# Side-chain requirements of a nanobody interface with an AbrB/MazE/SpoVT family protein

The site poses a problem of mixed chemistry. Its strands expose tyrosine, proline and small aliphatic side chains, interspersed with charged residues and bordered by arginine-bearing loops. A binder must cover the nonpolar surface while compensating the polar groups that it takes out of water. The target is an AbrB/MazE/SpoVT family DNA-binding domain-containing protein from TACK group archaea, and the binder is a 112-residue nanobody.

Target sequence: MSTDYKYAIPVRTTDKRIKIPKEIKEQLKELRLYSRVKKMKSDVVDCPVKGKEVPFFECFLCKNFIRRVRGVVYCRGEEL

Starting nanobody: EVQLVESGGGLVQAGGSLRLSCVASGIIDSDGGMAWYRQPPGNERDWVATIIEGNPFYADSVKGRFTVSRDNAKNTLYLQMNSLEPEDTATYYCWDNENRIWGQGTLVTVSS

Folding the sequences together gives this model.
């Protein structure tokens, strides 16, 4: 199963800060990732699966998320 | 500071080919990600292709027709576009991931 990466999409910055929904915030805190993700509230990804721009924290918790390397998100690309 | 300048756009008939270039005027990390986006007239900017650590990735709509490549000696990102369709009509933008900068864009018009 070595074909995990279908997409590699740059993380872009928008000029507005996106509020993290409460349930996502608590999920990130359980993973001890909230303080890191909190600094990325202006980060967005042009999601090819959803066909729209999504906030990075949504992408980070998506089942398709593999990793973020050098500002690029590696994505499985499976239907949601 | 680093600037990106795209070129190679123009008018082409459906089924034709174009090669876009994006020349960087500064230091770019050779392993860093660079990407092509496009903005069709009256629509939002769409991701087209990324090359990172020498590996290319494509949006489904262009896979098999477009090839992204990079010549680090020339600080240039390329997009080879084959089998062009009218739906490929857009302004094409270069993006450098490390510096978080866009080029100014180059217009591609595909006529039927």
């Amino acid at each position: 199963m070595s074909t995990d990466y279908k997409y590699a999409i740059p993380v872009r910055t928008t000029d507005k800060r996106i509020k993290i929904p409460k349930e996502i915030k608590e999920q990130l805190k359980e993973l001890r990732l909230y303080s890191r993700v909190k600094k990325m509230k202006s980060d967005v990804v042009d999601c090819p699966v959803k066909g729209k721009e999504v906030p990075f924290f949504e992408c980070f918790l998506c089942k398709n998320f593999i990793r973020r390397v050098r500002g690029v998100v590696y994505c499985r690309g499976e239907e949601l | 500071e680093v600037q990106l300048v795209e070129s190679g756009g123009g008018l082409v008939q459906a089924g034709g080919s174009l090669r876009l270039s994006c020349v960087a005027s500064g230091i770019i990390d050779s392993d860093g990600g660079m990407a092509w986006y496009r903005q069709p007239p009256g629509n939002e900017r769409d991701w087209v292709a990324t090359i990172i650590e020498g590996n290319p990735f494509y949006a489904d709509s262009v896979k098999g027709r477009f090839t992204v490549s990079r010549d680090n000696a020339k600080n240039t990102l390329y997009l080879q576009m084959n089998s062009l369709e009218p739906e490929d009509t857009a302004t094409y933008y270069c993006w450098d991931n490390e510096n978080r900068i866009w080029g100014q864009g180059t217009l591609v018009t595909v006529s039927s």

All structures and outcomes described here are predictions of a structural model, plausible but unverified by experiment. Numbering runs sequentially along each chain and follows no antibody scheme.

At the start, nanobody residues Tyr37, Trp47, Phe57 and Trp95 cover much of the target stretch from Tyr5 to Arg12, while nanobody Asp29 and Asp60 pair with target Arg70 and Lys6, respectively. The interface thus draws on the framework as well as the three binding loops (CDRs). Each design adds a script-chosen mutation to the incumbent, the best design so far, and is compared with it.

## 1. Glycine 33 to alanine

In a word, the prediction for glycine 33 to alanine is: better. This CDR1 position has no persistent target contact as glycine, whereas the alanine methyl just reaches target Val72. Elsewhere, nanobody Tyr37 loses its packing against target Arg12, nanobody Arg45 approaches that like charge, and nanobody Arg100 draws away from target Arg68.

So light a contact hardly explains the gain, and alanine may also help by restricting the backbone. Ala33 is carried forward.

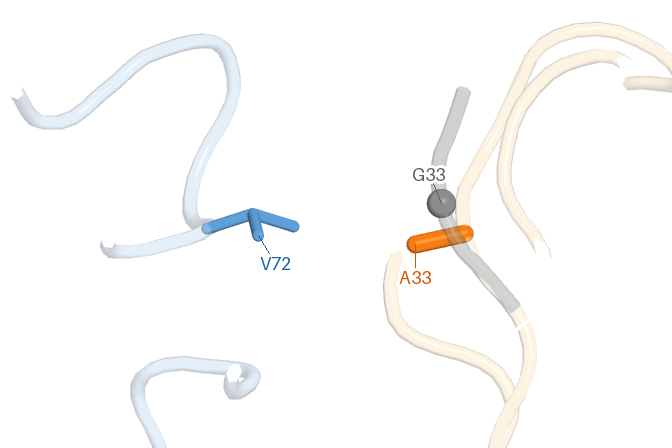
Glycine 33 to alanine beside target Val72, with the old residue in gray, the new side chain in orange and the target in blue. Throughout, dashed lines are the polar contacts of just the one model drawn; the text follows the consensus of the predictions, so the two can differ.

## 2. Glutamate 98 to lysine

The glutamate 98 to lysine variant gives a large loss of predicted affinity. Glu98, in CDR3, only grazes target Arg70, yet with lysine the model finds no reliable placement for the nanobody. The lost contact is small, so a likelier cause is charge reversal near a positive target residue. The incumbent stays.

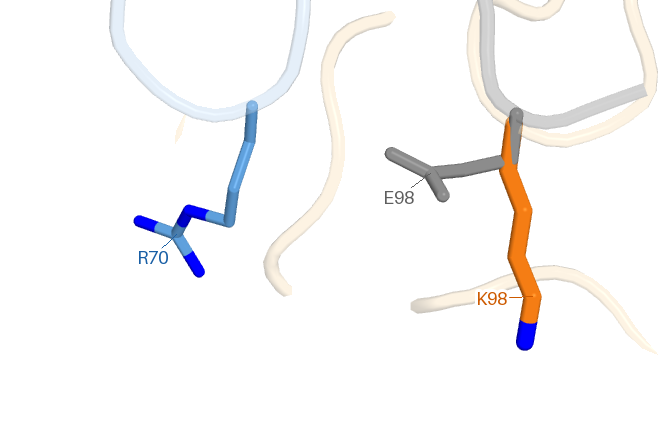
Glutamate 98 to lysine, shown with target Arg70.

## 3. Asparagine 97 to lysine

For the asparagine 97 to lysine variant, computed binding strength is far lower than for the incumbent. Asn97, in CDR3, hydrogen-bonds to the backbone of target Arg70 and Gly71, and the variant has no well-defined binding mode. Lysine probably cannot reproduce the geometry of the short amide, and it brings positive charge to an already basic loop. Asn97 is retained.

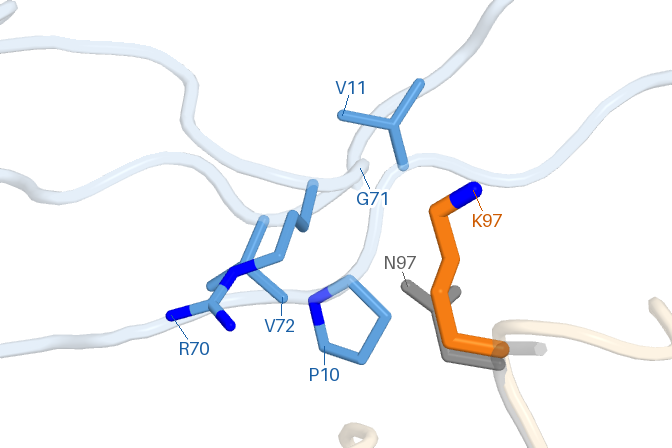
Asparagine 97 to lysine, overlaid on the earlier design's pose, with target Pro10, Val11, Arg70, Gly71 and Val72.

## 4. Glutamate 53 to tyrosine

Relative to the incumbent, glutamate 53 to tyrosine greatly weakens the modelled association. The nanobody's Glu53, in CDR2, forms a salt bridge with target Arg70, while the tyrosine variant cannot be positioned with confidence. Loss of the negative charge, the bulk of the ring or both could be responsible. The mutation is discarded.

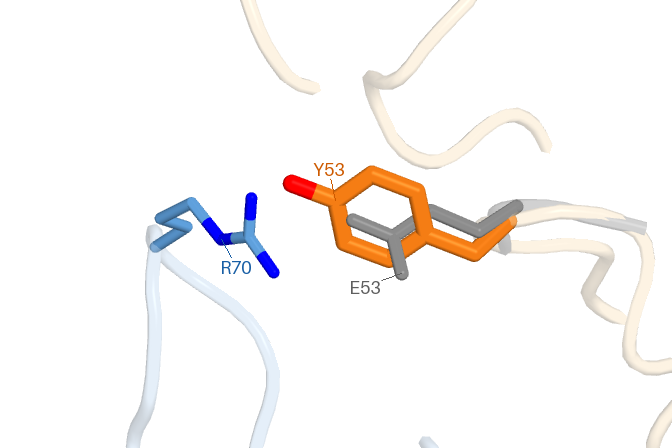
Glutamate 53 to tyrosine, overlaid on the earlier design's pose, with target Arg70.

## 5. Alanine 35 to valine

Against the incumbent, the alanine 35 to valine variant loses heavily on predicted affinity. The methyl of Ala35, in CDR1, rests against target Pro10, and no dependable complex emerges with valine. The fit around the proline ring is presumably too close for a branched side chain, so alanine remains.

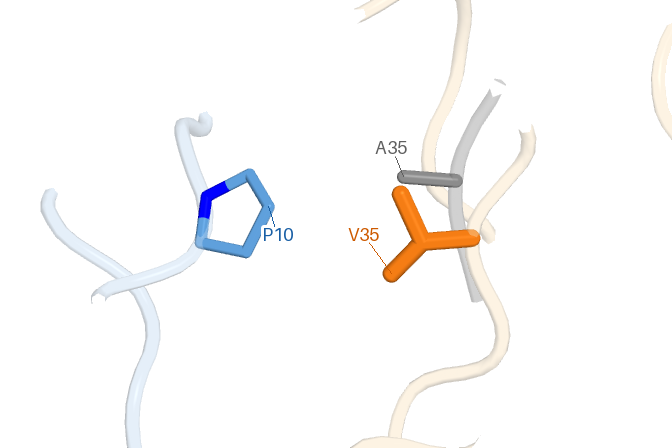
Alanine 35 to valine, shown with target Pro10.

## 6. Isoleucine 52 to phenylalanine

After isoleucine 52 to phenylalanine, the interface is predicted to be more stable. Ile52, in CDR2, only brushes target Val72 and Tyr74. The phenyl ring packs against both and extends to target Val69 and Arg70, which suggests that a broad, flat side chain covers this largely nonpolar patch more completely.

The gain comes even though nanobody Glu53 loses its salt bridge to target Arg70, so that particular pairing appears dispensable. Phe52 joins Ala33 in the incumbent.

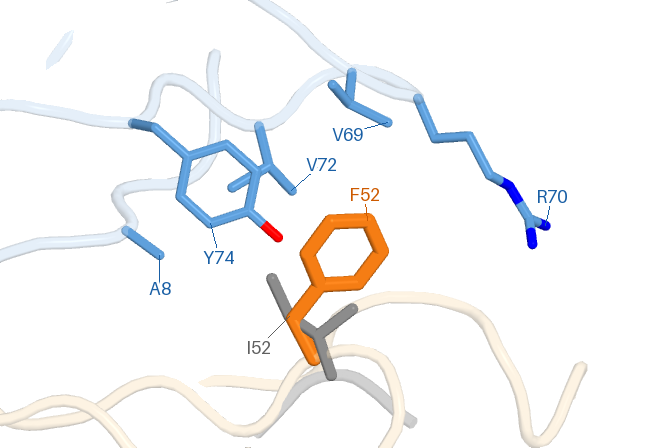
Isoleucine 52 to phenylalanine, shown with target Ala8, Val69, Arg70, Val72 and Tyr74.

## 7. Asparagine 97 to leucine

Put briefly, asparagine 97 to leucine is predicted to be far worse. In the incumbent, Asn97 lies against target Pro10 and hydrogen-bonds to the backbone of target Arg70 and Gly71. With leucine, the bound arrangement is uncertain.

Leucine roughly matches asparagine in shape, but its side chain cannot form hydrogen bonds. Together with the lysine result, this points to a need for a compact polar group, and Asn97 stays.

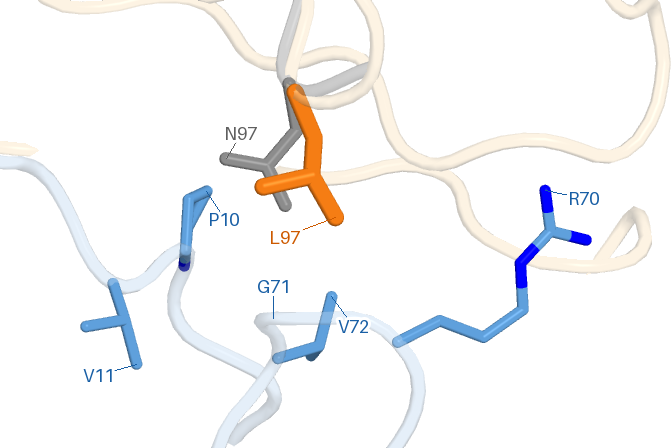
Asparagine 97 to leucine, overlaid on the earlier design's pose, with target Pro10, Val11, Arg70, Gly71 and Val72.

## 8. Arginine 100 to tryptophan

Mutating arginine 100 to tryptophan leads to a steep fall in predicted affinity. Arg100, in CDR3, hydrogen-bonds to target Thr13 and to the backbone of target Val11, whereas the variant yields no trustworthy pose. A rigid, bulky indole is probably unable to reach these partners as a flexible polar chain does. The incumbent is unchanged.

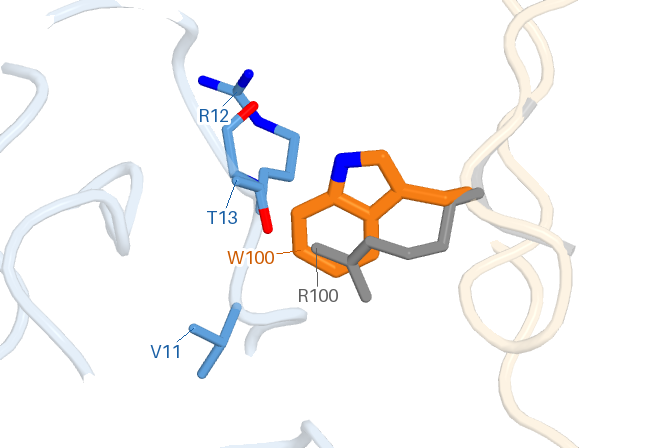
Arginine 100 to tryptophan, overlaid on the earlier design's pose, with target Val11, Arg12 and Thr13.

## 9. Tyrosine 58 to phenylalanine

Modelled binding strength for the tyrosine 58 to phenylalanine variant seems about level with that of the incumbent. Either ring at this CDR2 position makes only glancing contact with target Tyr7, so the hydroxyl appears to contribute little. The mutation is not adopted.

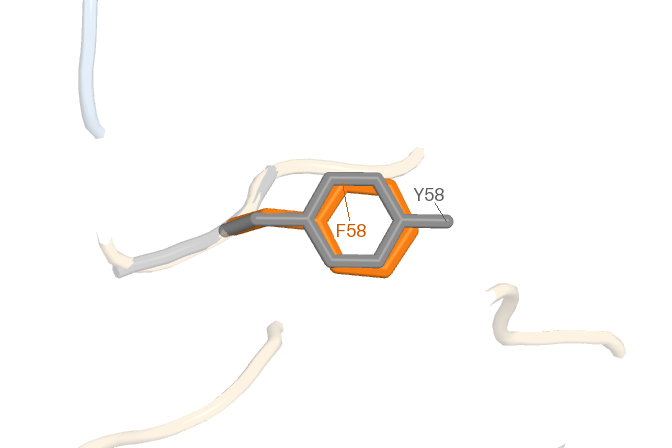
Tyrosine 58 to phenylalanine, with no target residue near enough to be drawn.

## 10. Phenylalanine 52 to leucine

Compared with the incumbent, phenylalanine 52 to leucine sharply weakens the predicted association. It removes the ring that covers target Val69, Arg70, Val72 and Tyr74, and the model no longer settles on a convincing complex.

This supports a preference for an aromatic surface. Size alone does not explain the severity, however, because the equally large isoleucine supports a defined pose; the different branching may matter. Phe52 is kept.

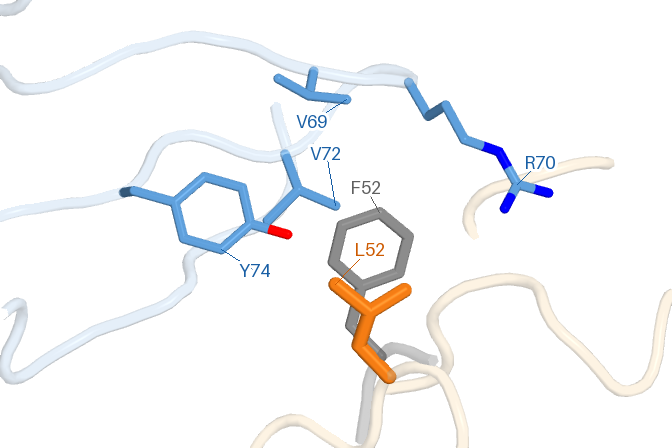
Phenylalanine 52 to leucine, shown with target Val69, Arg70, Val72 and Tyr74.

## 11. Arginine 100 to methionine

The arginine 100 to methionine variant loses to the incumbent by a wide margin in computed affinity. Methionine is long and flexible but has no side-chain donor to replace the hydrogen bonds to target Val11 and Thr13, and the variant's placement is unresolved. Since both a slender and a bulky hydrophobic residue fare poorly, polar bonding is the likely requirement. The incumbent stands.

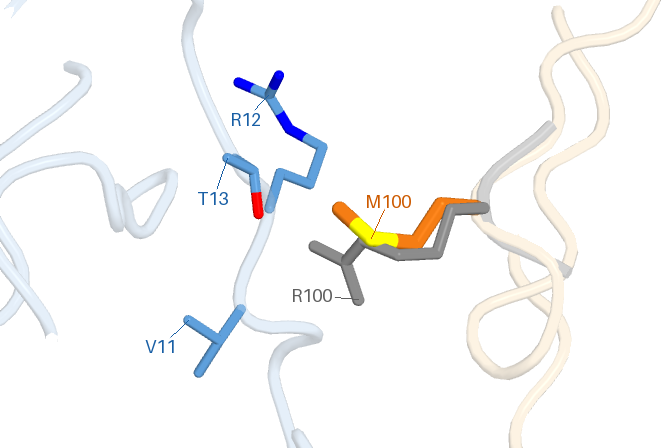
Arginine 100 to methionine, overlaid on the earlier design's pose, with target Val11, Arg12 and Thr13.

## 12. Aspartate 29 to proline

The interface after aspartate 29 to proline is expected to be much less stable. Asp29, in CDR1, forms a salt bridge with target Arg70, whereas proline makes no lasting contact. Nanobody Glu98, which also pairs with that arginine in the incumbent, loses its bridge too. The arginine is thus deprived of acidic partners, and proline may additionally distort the loop. The mutation is rejected.

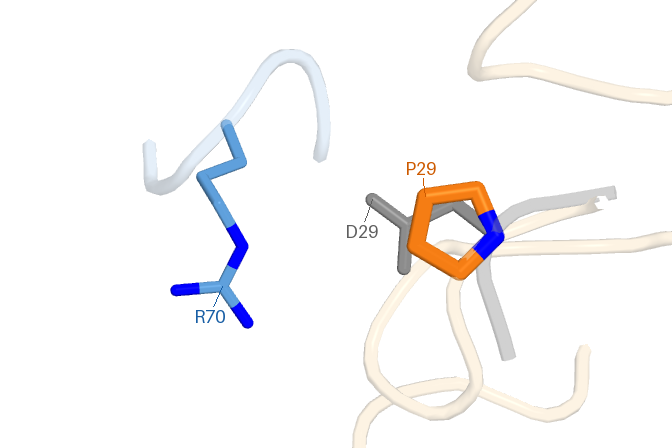
Aspartate 29 to proline, shown with target Arg70.

## 13. Aspartate 29 to glycine

For aspartate 29 to glycine, the one-word prediction is: worse. Glycine does not engage the target, and the bridges from nanobody positions 29 and 98 to target Arg70 again disappear, although nanobody Glu53 now pairs with it.

That compensation, or the absence of proline's backbone constraint, may explain why the loss is smaller than with proline. Both results argue for the carboxylate, and Asp29 remains.

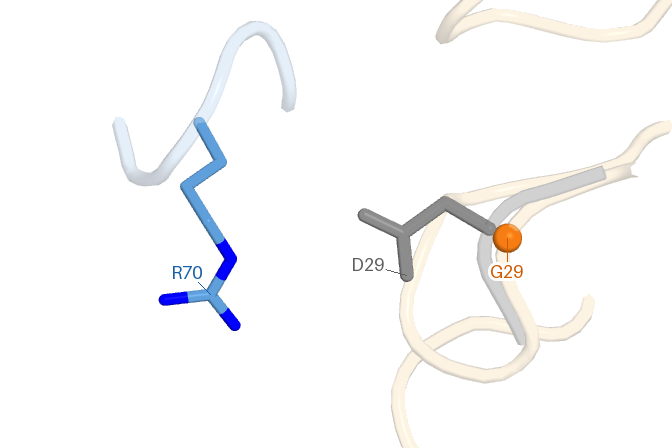
Aspartate 29 to glycine, shown with target Arg70.

## 14. Arginine 100 to glutamine

The arginine 100 to glutamine variant gives a gain in predicted affinity. Where arginine bonds to target Thr13 and the Val11 backbone, glutamine engages the backbone of both and also lies against target Arg12. Elsewhere, nanobody Glu53 recovers its salt bridge with target Arg70, and nanobody Phe57 gains packing against target Tyr74.

The amide supplies the polar bonding that methionine and tryptophan presumably cannot, and it may also benefit from carrying no positive charge beside target Arg12. Gln100 is carried forward with Ala33 and Phe52.

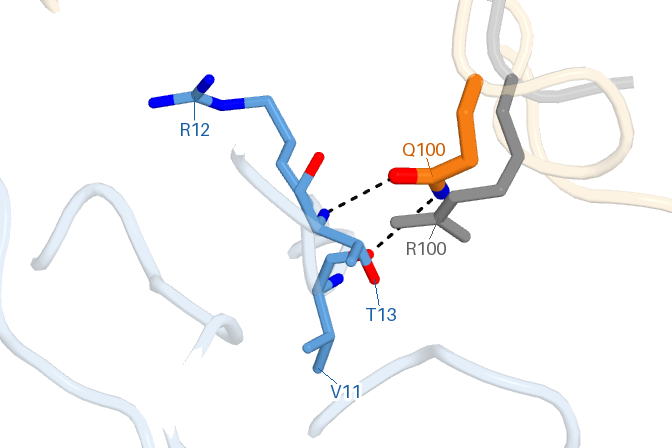
Arginine 100 to glutamine, shown with target Val11, Arg12 and Thr13.

## 15. Glutamate 53 to aspartate

With glutamate 53 to aspartate, predicted binding strength roughly matches that of the incumbent. The shorter CDR2 side chain still forms the salt bridge to target Arg70. Read alongside the tyrosine result, this suggests that acidic character matters more here than exact reach. The nanobody keeps Glu53.

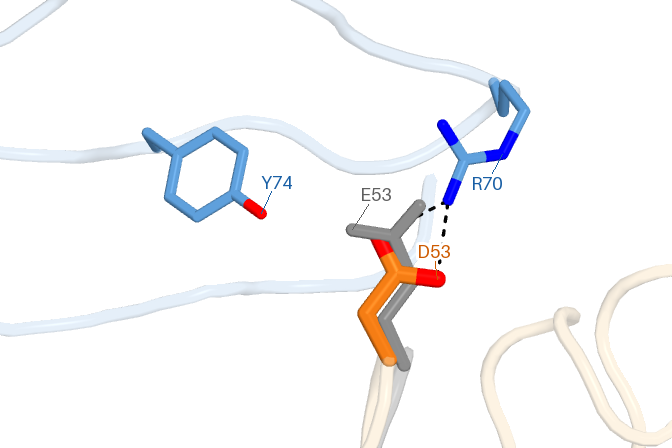
Glutamate 53 to aspartate, shown with target Arg70 and Tyr74.

## 16. Alanine 33 to leucine

Against the incumbent, the alanine 33 to leucine variant loses on modelled affinity. Alanine merely skims target Val72, while leucine packs against it and target Pro10. Nanobody Tyr37 gains hydrogen bonds to target Arg12 and Asp46, and nanobody Trp47 reaches that aspartate. However, nanobody Ala35 comes off target Pro10, and nanobody Arg45 gives up its salt bridge to target Asp46 as it moves away from target Arg12.

Leucine apparently shifts the interface, at a cost that its new contacts do not repay. Ala33 is retained.

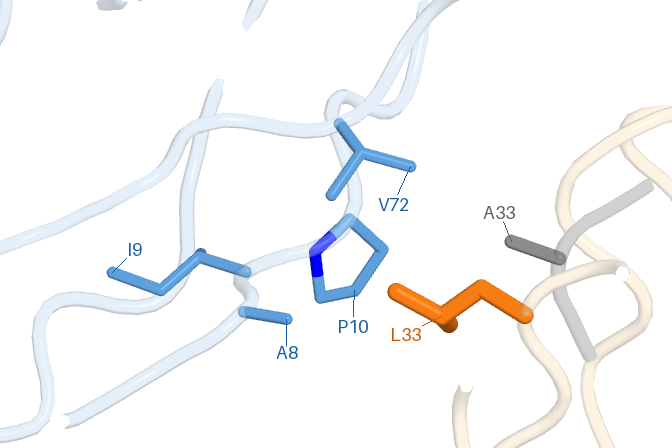
Alanine 33 to leucine, shown with target Ala8, Ile9, Pro10 and Val72.

## 17. Asparagine 55 to lysine

After asparagine 55 to lysine, the modelled interface is about as stable as before. Neither residue at this CDR2 position makes sustained contact with the target, which probably explains why lysine is tolerated here but not at nanobody positions 97 and 98. The mutation is not carried forward.

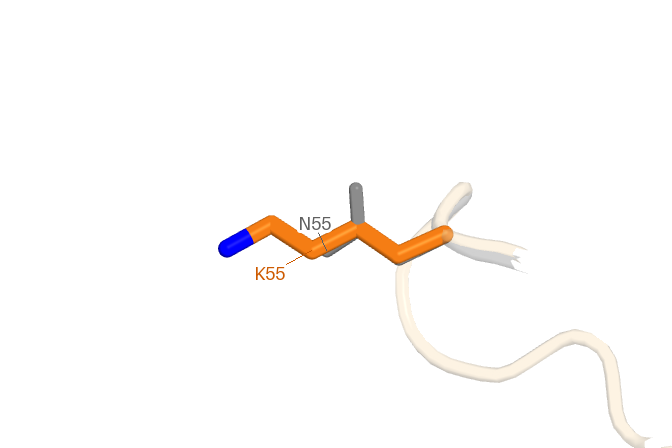
Asparagine 55 to lysine, with no target residue near enough to be drawn.

## The resulting design and what the target favors

The best design overall combines glycine 33 to alanine, isoleucine 52 to phenylalanine and arginine 100 to glutamine. It is predicted to bind far better than the starting nanobody, although confidence in its modelled interface is only moderate.

Final nanobody: EVQLVESGGGLVQAGGSLRLSCVASGIIDSDGAMAWYRQPPGNERDWVATIFEGNPFYADSVKGRFTVSRDNAKNTLYLQMNSLEPEDTATYYCWDNENQIWGQGTLVTVSS

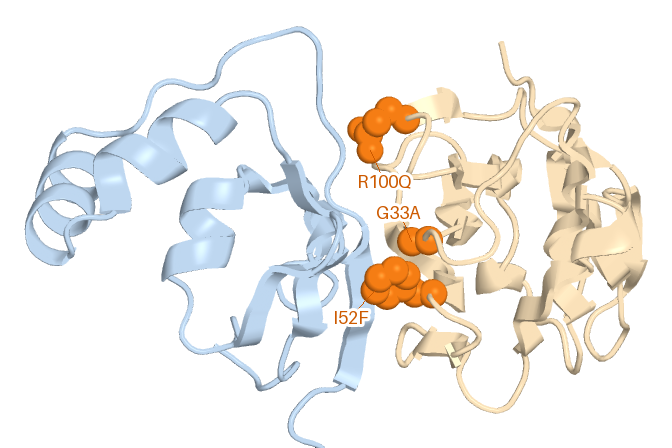
The final complex, with the target in pale blue, the nanobody in pale orange and the side chains that differ from the start as orange spheres.

The predictions favor aromatic cover over the target's strands. Phenylalanine is the best residue tried at nanobody position 52, facing target Val69, Val72 and Tyr74. Nanobody Tyr37, Trp47, Phe57, Trp95 and Trp102 supply further packing, and Arg45, Thr50 and Asp60 add polar contacts, although none of these is tested by mutation. Near target Pro10 and Val72, the model prefers alanine at nanobody positions 33 and 35.

At the target's loops, the predictions favor polar partners. The neutral amides of nanobody Asn97 and Gln100 bond to exposed backbone, while acids at nanobody positions 29, 53 and 98 complement target Arg70, with either acid serving at 53. The changes they disfavor are hydrophobic side chains at 97 and 100, lysine near target Arg70, removal of the acids around it, leucine at 52, and branched bulk at 33 or 35.